# Nanobody variants against succinate dehydrogenase assembly factor 2

The target is mitochondrial succinate dehydrogenase assembly factor 2 from Paramecium.

Target sequence: MASKNFISKRVAEQFTKNIILPNRPKDLHSYQKMLMHRCTNLGMKELDIILGRWSQEFVPKMNYEELNQMESEILDLDTIDIYNLLLQVKVAEELKPLEQLKYVQEIRNYALKGLI

Starting nanobody, numbered sequentially rather than by an antibody scheme: EVQLLESGGGEVQPGGSLRLSCAASGFTISTHYMSWYRQAPGKQREWVSTILTNGRTIYAESVKGRFTISRDNAKNTLYLQMSSLRAEDTAVYYCAAMKSTLGRRISLNGGKLSYWGQGTLVTVKP

Predicted starting complex, target first:
Amino acid sequence: MASKNFISKRVAEQFTKNIILPNRPKDLHSYQKMLMHRCTNLGMKELDIILGRWSQEFVPKMNYEELNQMESEILDLDTIDIYNLLLQVKVAEELKPLEQLKYVQEIRNYALKGLI
Amino acid sequence: EVQLLESGGGEVQPGGSLRLSCAASGFTISTHYMSWYRQAPGKQREWVSTILTNGRTIYAESVKGRFTISRDNAKNTLYLQMSSLRAEDTAVYYCAAMKSTLGRRISLNGGKLSYWGQGTLVTVKP
């Protein structure tokens, strides 16, 4: 059936739309919970597991400014870009400048250690 | 229709300053990661600087402290303020945009939805 690409695209559209959350909680605990939820619900199985595990371990230890930095470096990217930046051995050229970002480096290192 | 148009290039003496502009149309720059790249004759294109959607900036090591990326969201324009220019900064400078989820963007191809300008030449006399 030729509709498999259509179904995948429509699900991705709804999933991405549900991920875009412009409202940022003011209190730290709510912000931590929101970001841990987002890290676990990006819509790609391998990414949800690895980024989810990282977030459960580290997000509870982060302050508001650190959370905002992580959000801007990781979660503001589209899910496919997050996957390519964090989980691919060879990063696409358009994403290479982002490799210097603190949380990109931390999460890539976390993922590599988990795969070994 | 997405367009990026660079301007402000020219000849300058070593130690001089220039300000590059990139006027964007067809999209809102604040919903994109905006970047400057450069390409010197006979060399590969090189990343210079990026401003993230939240306004944070990052720089290539070769330009830190000398170049400042900024944007004016009301004018939908990206800037690169270049100072302490050196001969090795001679290149065609390109403005580039990468879409973020802030624009409710859907991308199954990851990182491939970038837009490029045609470039503006900066020549620093030897």

All structures and binding effects here are predicted, not measured.

## Variant 1

Is the S100L/G110S variant predicted to bind worse than the starting design, the initial reference?

Result: No, it is far better and becomes the reference. Binder L100 packs against target D76 and L77, where serine only grazed D76, while S110 makes no lasting contact. The added nonpolar surface may help, but the pose shifts and neither mutation is tested alone.

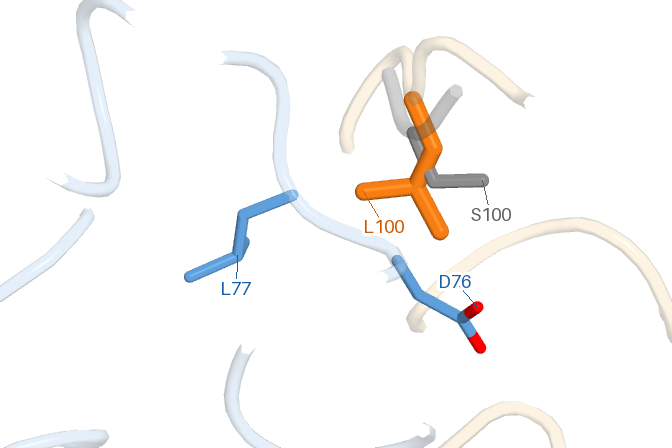
S100L beside target D76 and L77, with the old side chain gray, the new one orange and target residues blue. Here and below, any dashes link polar atoms that lie close in one sampled model; the text counts only contacts that most of the models share.

## Variant 2

A colleague expects T53R/R105F/K112Y to bind more poorly than the reference. Do the predictions agree?

Result: Yes, far more poorly, with no reliable pose. In the reference, binder T53 hydrogen-bonds to target D76, R105 touches target I20, and K112 forms salt bridges with target D81 and E94. Losing partners for these acids is a plausible cause.

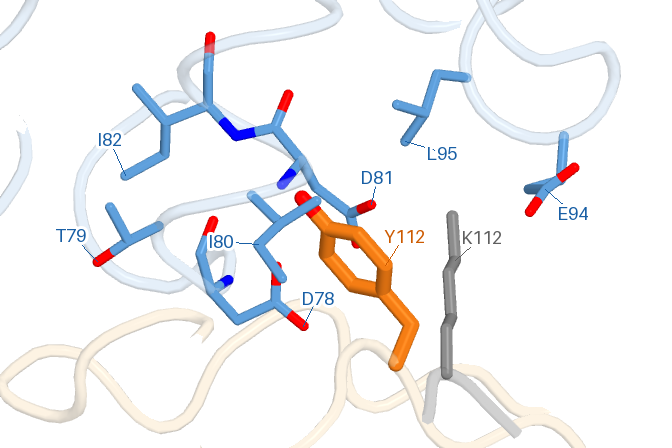
K112Y laid onto the earlier pose, near target D81 and E94.

## Variant 3

Does I58Y show enhanced predicted affinity over the reference?

Result: No, it is greatly diminished, and the binder cannot be placed with confidence. Binder I58, in CDR2, rests against target Q100 and L101, a spot probably too tight for tyrosine.

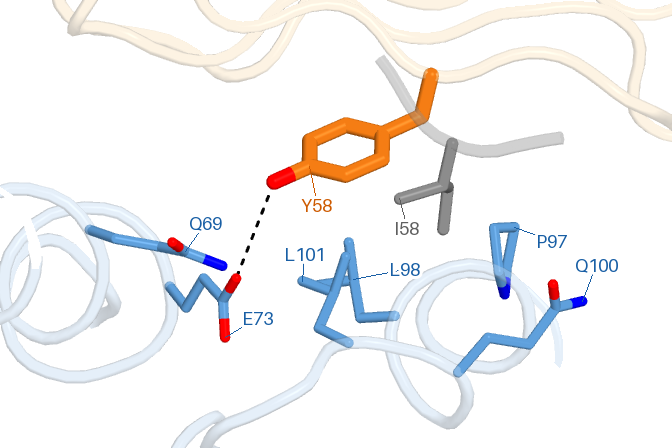
I58Y near target P97, L98, Q100 and L101.

## Variant 4

Is M98V/R104G modelled as a worse binder than the reference?

Result: Yes, it is worse. Binder M98 reaches target E94 and L95, and the shorter valine does not. Position 104 has no stable contact either way, though glycine may loosen CDR3. The shifted pose also brings binder R105 near the like charge of target R38.

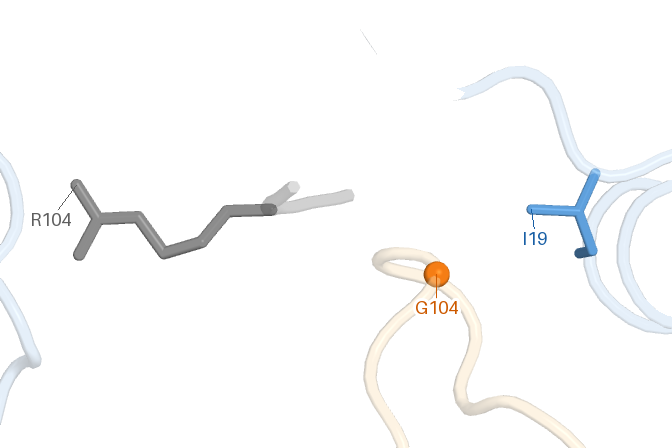
R104G near target I19, with the old binder laid onto the new pose.

## Variant 5

Is it true that R104Y/R105H is computed to bind more poorly than the reference?

Result: Yes, by a wide margin. Binder Y104 gains packing with target P22, M34 and R38, but position 105 leaves target I20 and binder T101 loses its packing with target D78. The new contacts apparently fail to compensate.

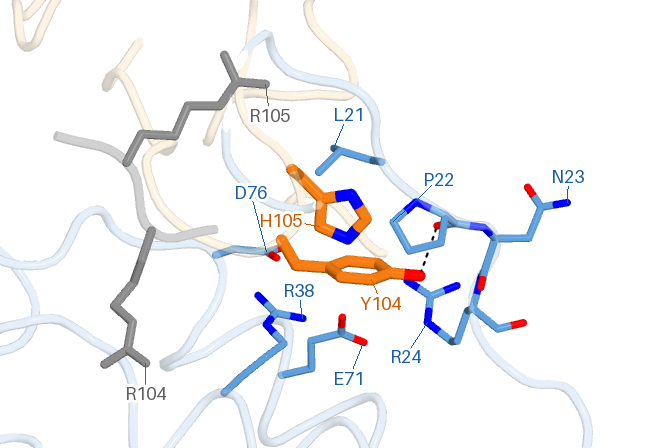
R104Y and R105H near target P22, R38 and D76, with the old binder on the new pose.

## Variant 6

Does L52H/R104Y/K112Y improve on the reference's predicted affinity?

Result: No, it falls sharply. In a different pose, binder H52 hydrogen-bonds to the target backbone at P97, and Y104 does so at N23 and R24. Binder position 112 loses both salt bridges, which may outweigh these gains.

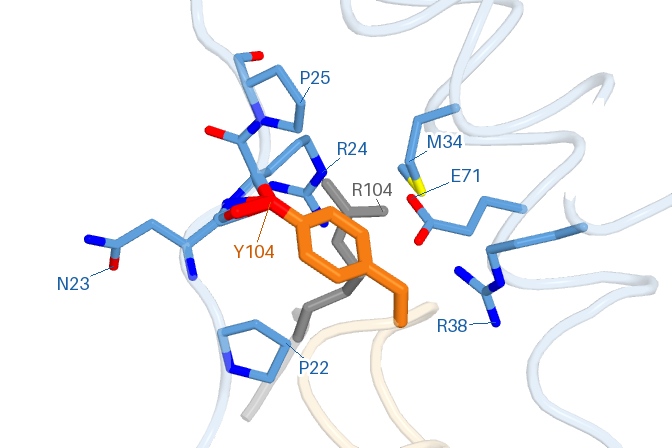
R104Y near target P22, N23 and R24, with the old binder on the new pose.

## Variant 7

Is T53N/L100F/S110R expected to bind worse than the reference?

Result: Yes, far worse, and no dependable pose emerges. Binder T53 and L100 both contact target D76, so reshaping them together may spoil the fit, though S110R could contribute.

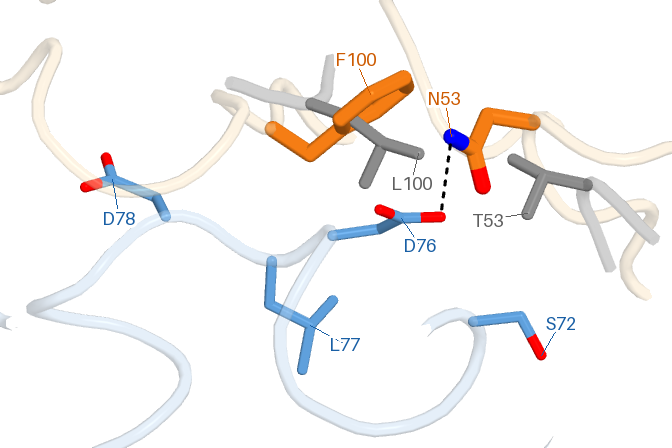
L100F and T53N near target S72, D76 and L77.

## Variant 8

A colleague suspects that R56L/L100Y/S110Y binds more weakly than the reference. Is that the prediction?

Result: Yes, it is weaker. Binder L56 touches target E73 but cannot keep arginine's salt bridge to it. Y100 only brushes target D76 and loses L77, while Y110 adds no lasting contact. Either loss could matter.

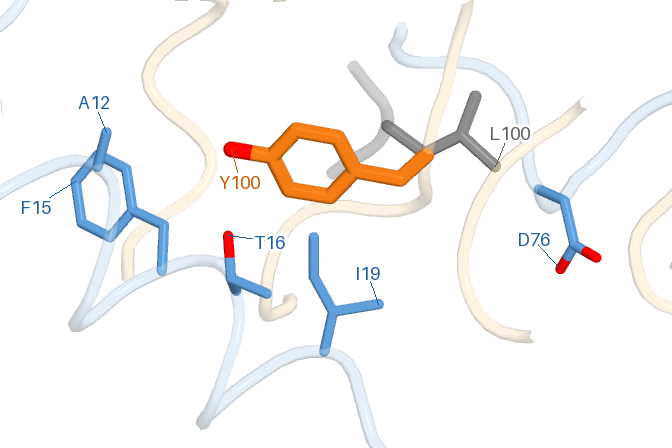
L100Y near target F15, I19 and D76, with the old binder on the new pose.

## Variant 9

Does L52I/M98T/L102N show higher computed affinity than the reference?

Result: Yes, it is higher, and this variant becomes the reference. Binder position 52 trades target L101 for S72 and E73, while T98 and N102 hold no stable contacts. The pose is different, with binder I106 pairing backbone to backbone with target D76 and D78. The gain may come from this overall arrangement.

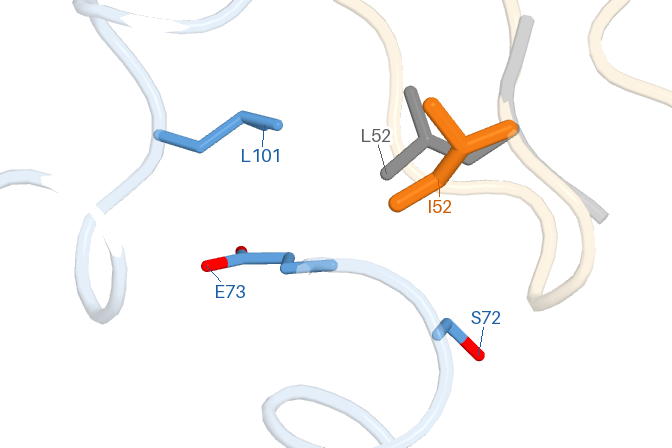
L52I with target S72, E73 and L101.

## Variant 10

Is Y33I/T53Y predicted to bind worse than the reference?

Result: Yes, far worse, without a trustworthy pose. In the reference, binder Y33 hydrogen-bonds to the target S72 backbone and lies against L77 and L98, while T53 bonds to target S72 and D76. Isoleucine lacks the hydroxyl at 33, and tyrosine probably crowds 53.

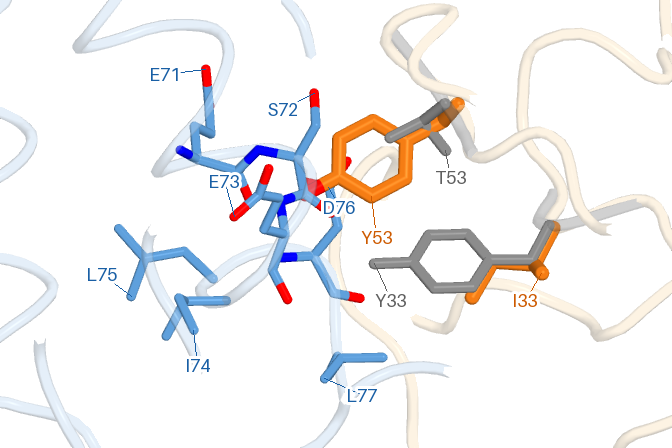
T53Y and Y33I laid onto the earlier pose, near target S72, D76 and L77.

## Variant 11

Do the predictions support a colleague's view that I58V/Y59M/I106Y binds more poorly than the reference?

Result: Yes, much more poorly, and its placement is uncertain. In the reference, binder I58 contacts target P97, L98, Q100 and L101, the Y59 backbone bonds to target Q100, and I106 lies along target D76–D78. Both patches may be disturbed.

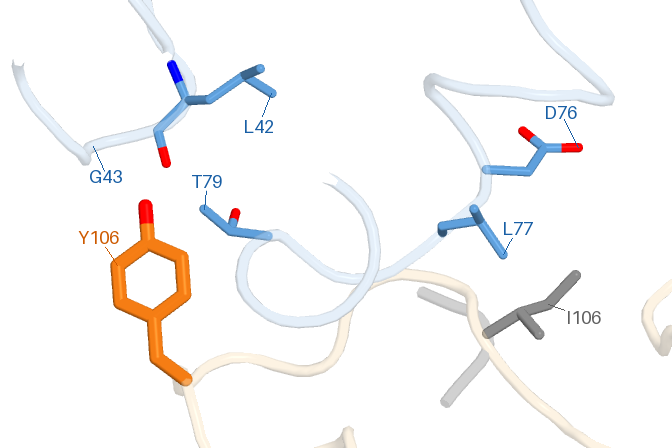
I106Y laid onto the earlier pose, near target L42, D76 and L77.

## Variant 12

Does R56H enhance modelled affinity over the reference?

Result: No, it diminishes it. Histidine keeps contact with target Q69 but loses the salt bridge to E73. As with R56L, this suggests that a long, positive side chain suits the position.

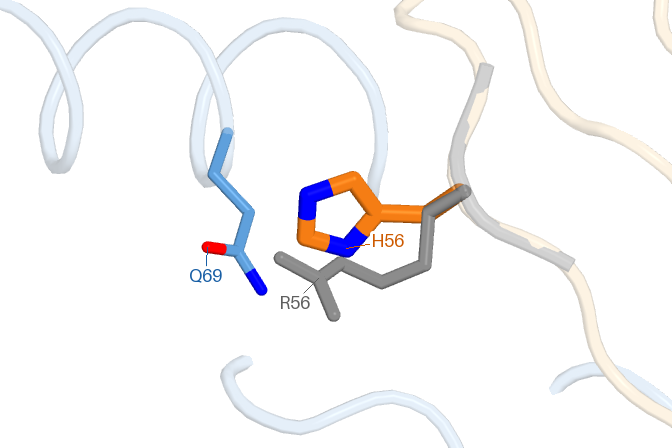
R56H beside target Q69, with the old binder on the new pose.

## Variant 13

Is L108Y computed to bind worse than the reference?

Result: Yes, far worse. Binder L108 touches target L98 and bonds through its backbone to target D81, and tyrosine does neither. The pose shifts, perhaps because the ring cannot fit in leucine's place.

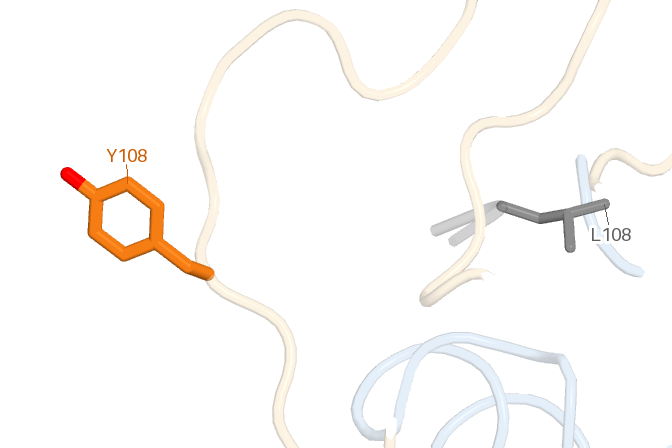
L108Y with the old binder on the new pose and no target residue close enough to draw.

## Variant 14

A colleague thinks T98K binds more poorly than the reference. Do the predictions bear this out?

Result: No, it is predicted to bind more strongly and becomes the reference. Threonine makes no lasting contact, whereas binder K98 lies against target L77 and forms a salt bridge with D81. Lysine's hydrocarbon stem and charged tip seem well matched to a leucine beside an acid.

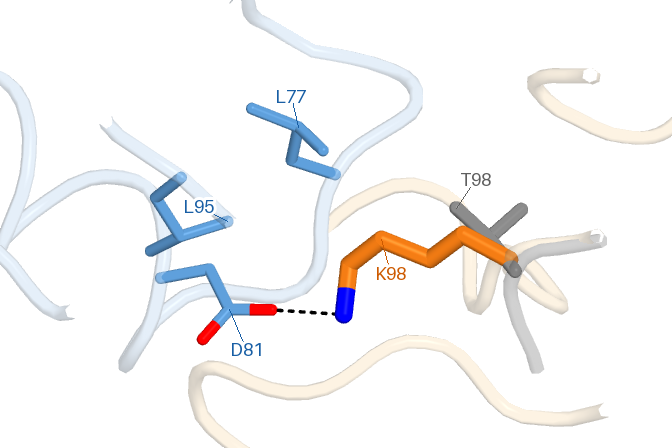
T98K near target L77, D81 and L95, with the old binder on the new pose.

## Variant 15

Does K98Y show greater predicted affinity than the reference?

Result: No, it is lower. Tyrosine contacts target L77 and L95 but replaces the D81 salt bridge with a hydrogen bond. Charge appears more valuable here than extra packing.

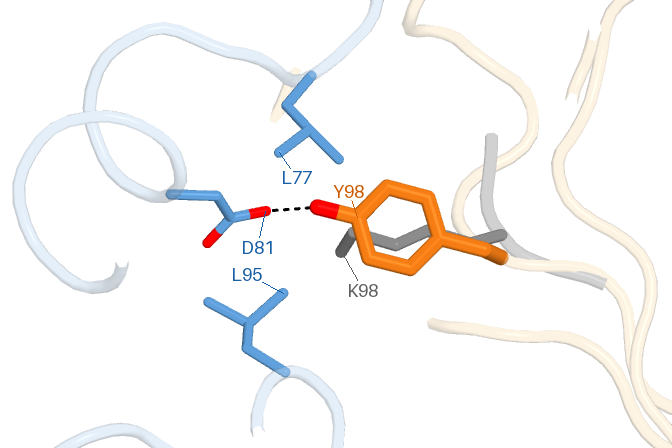
K98Y near target L77, D81 and L95, with the old binder on the new pose.

## Variant 16

Is N54S/R104D/K112R expected to be a worse binder than the reference?

Result: Yes, it is worse. Binder S54 gains a hydrogen bond to target S72, and position 112 still only grazes target E94. However, binder position 104 loses its backbone bond to target T79, and N102 loses those to target R38 and D76. The acidic surface may repel the new aspartate.

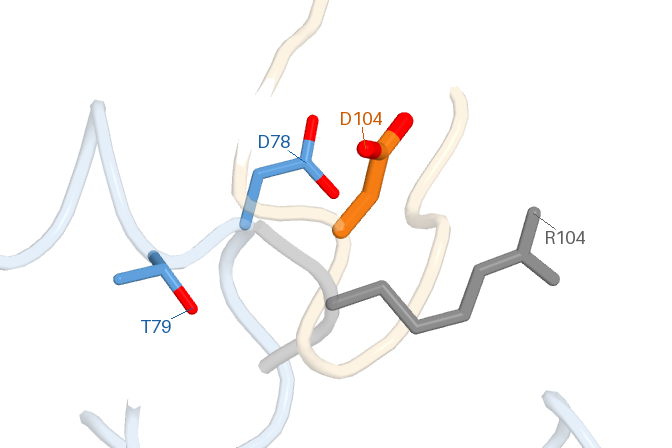
R104D near target D78 and T79.

## Variant 17

Is it true that N102G is modelled to bind more poorly than the reference?

Result: No, predicted binding is comparable, and the reference stays. Glycine keeps the backbone pairing with target D76, though the bond to R38 goes. The asparagine side chain seems dispensable.

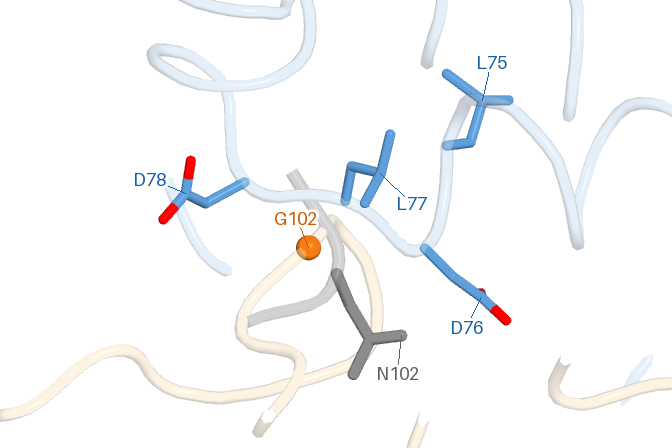
N102G near target L75–D78, with the old binder on the new pose.

## Variant 18

Does T53L/R105L raise computed affinity above the reference's?

Result: No, it drops steeply. Binder L53 touches target D76 without threonine's hydrogen bond, and position 105 leaves target G43 and T79 for F15. CDR3 also loses backbone pairing with target L75 and T79. The new packing seems a poor substitute for these bonds.

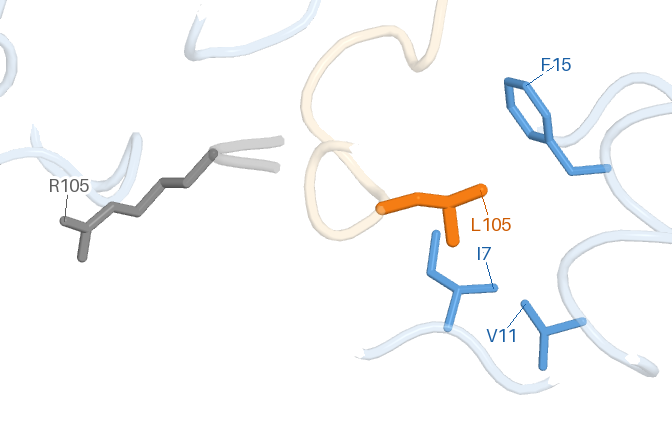
R105L near target I7, V11 and F15, with the old binder on the new pose.

## The best design and what the target favors

Variant 14 is the best overall, with far better predicted binding than the start. It carries L52I, M98K, S100L, L102N and G110S.

Final sequence: EVQLLESGGGEVQPGGSLRLSCAASGFTISTHYMSWYRQAPGKQREWVSTIITNGRTIYAESVKGRFTISRDNAKNTLYLQMSSLRAEDTAVYYCAAKKLTNGRRISLNSGKLSYWGQGTLVTVKP

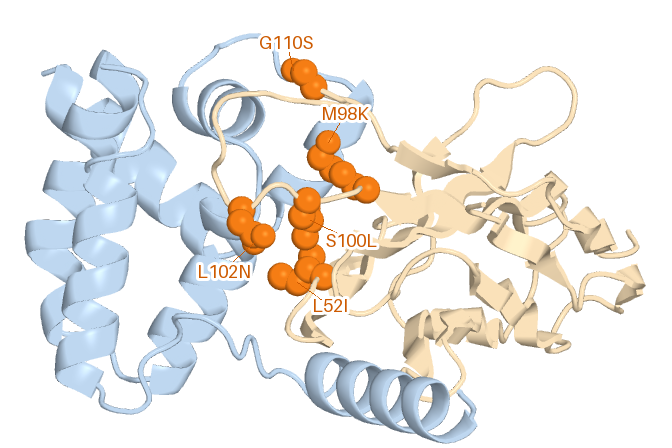
The final complex, with the target pale blue, the binder pale orange and side chains that differ from the start as orange spheres.

The predictions favor a binder whose CDR3 backbone, at 102–104, pairs with the target's L75–T79 stretch. The clearest side-chain gain is lysine at binder 98, spanning target L77 and D81. Leucine at 100 and isoleucine at 52 pack against target D76 and S72/E73 respectively, though each arrives with other mutations.

Around this center, the favored designs keep binder Y33 against target L77 and L98, a small hydrogen-bonding T53 at target D76, and an aliphatic I58 on the target's P97–L101 patch, beside framework W47. Single mutations also support keeping binder R56 and L108, although neither holds a steady contact in the final model.

The predictions disfavor tyrosine at binder 58 or 108, or in place of K98. Less certainly, since these mutations come in groups, they disfavor enlarging T53 or replacing R104 and R105. Extra packing is generally a poor trade when it costs a salt bridge or a backbone hydrogen bond.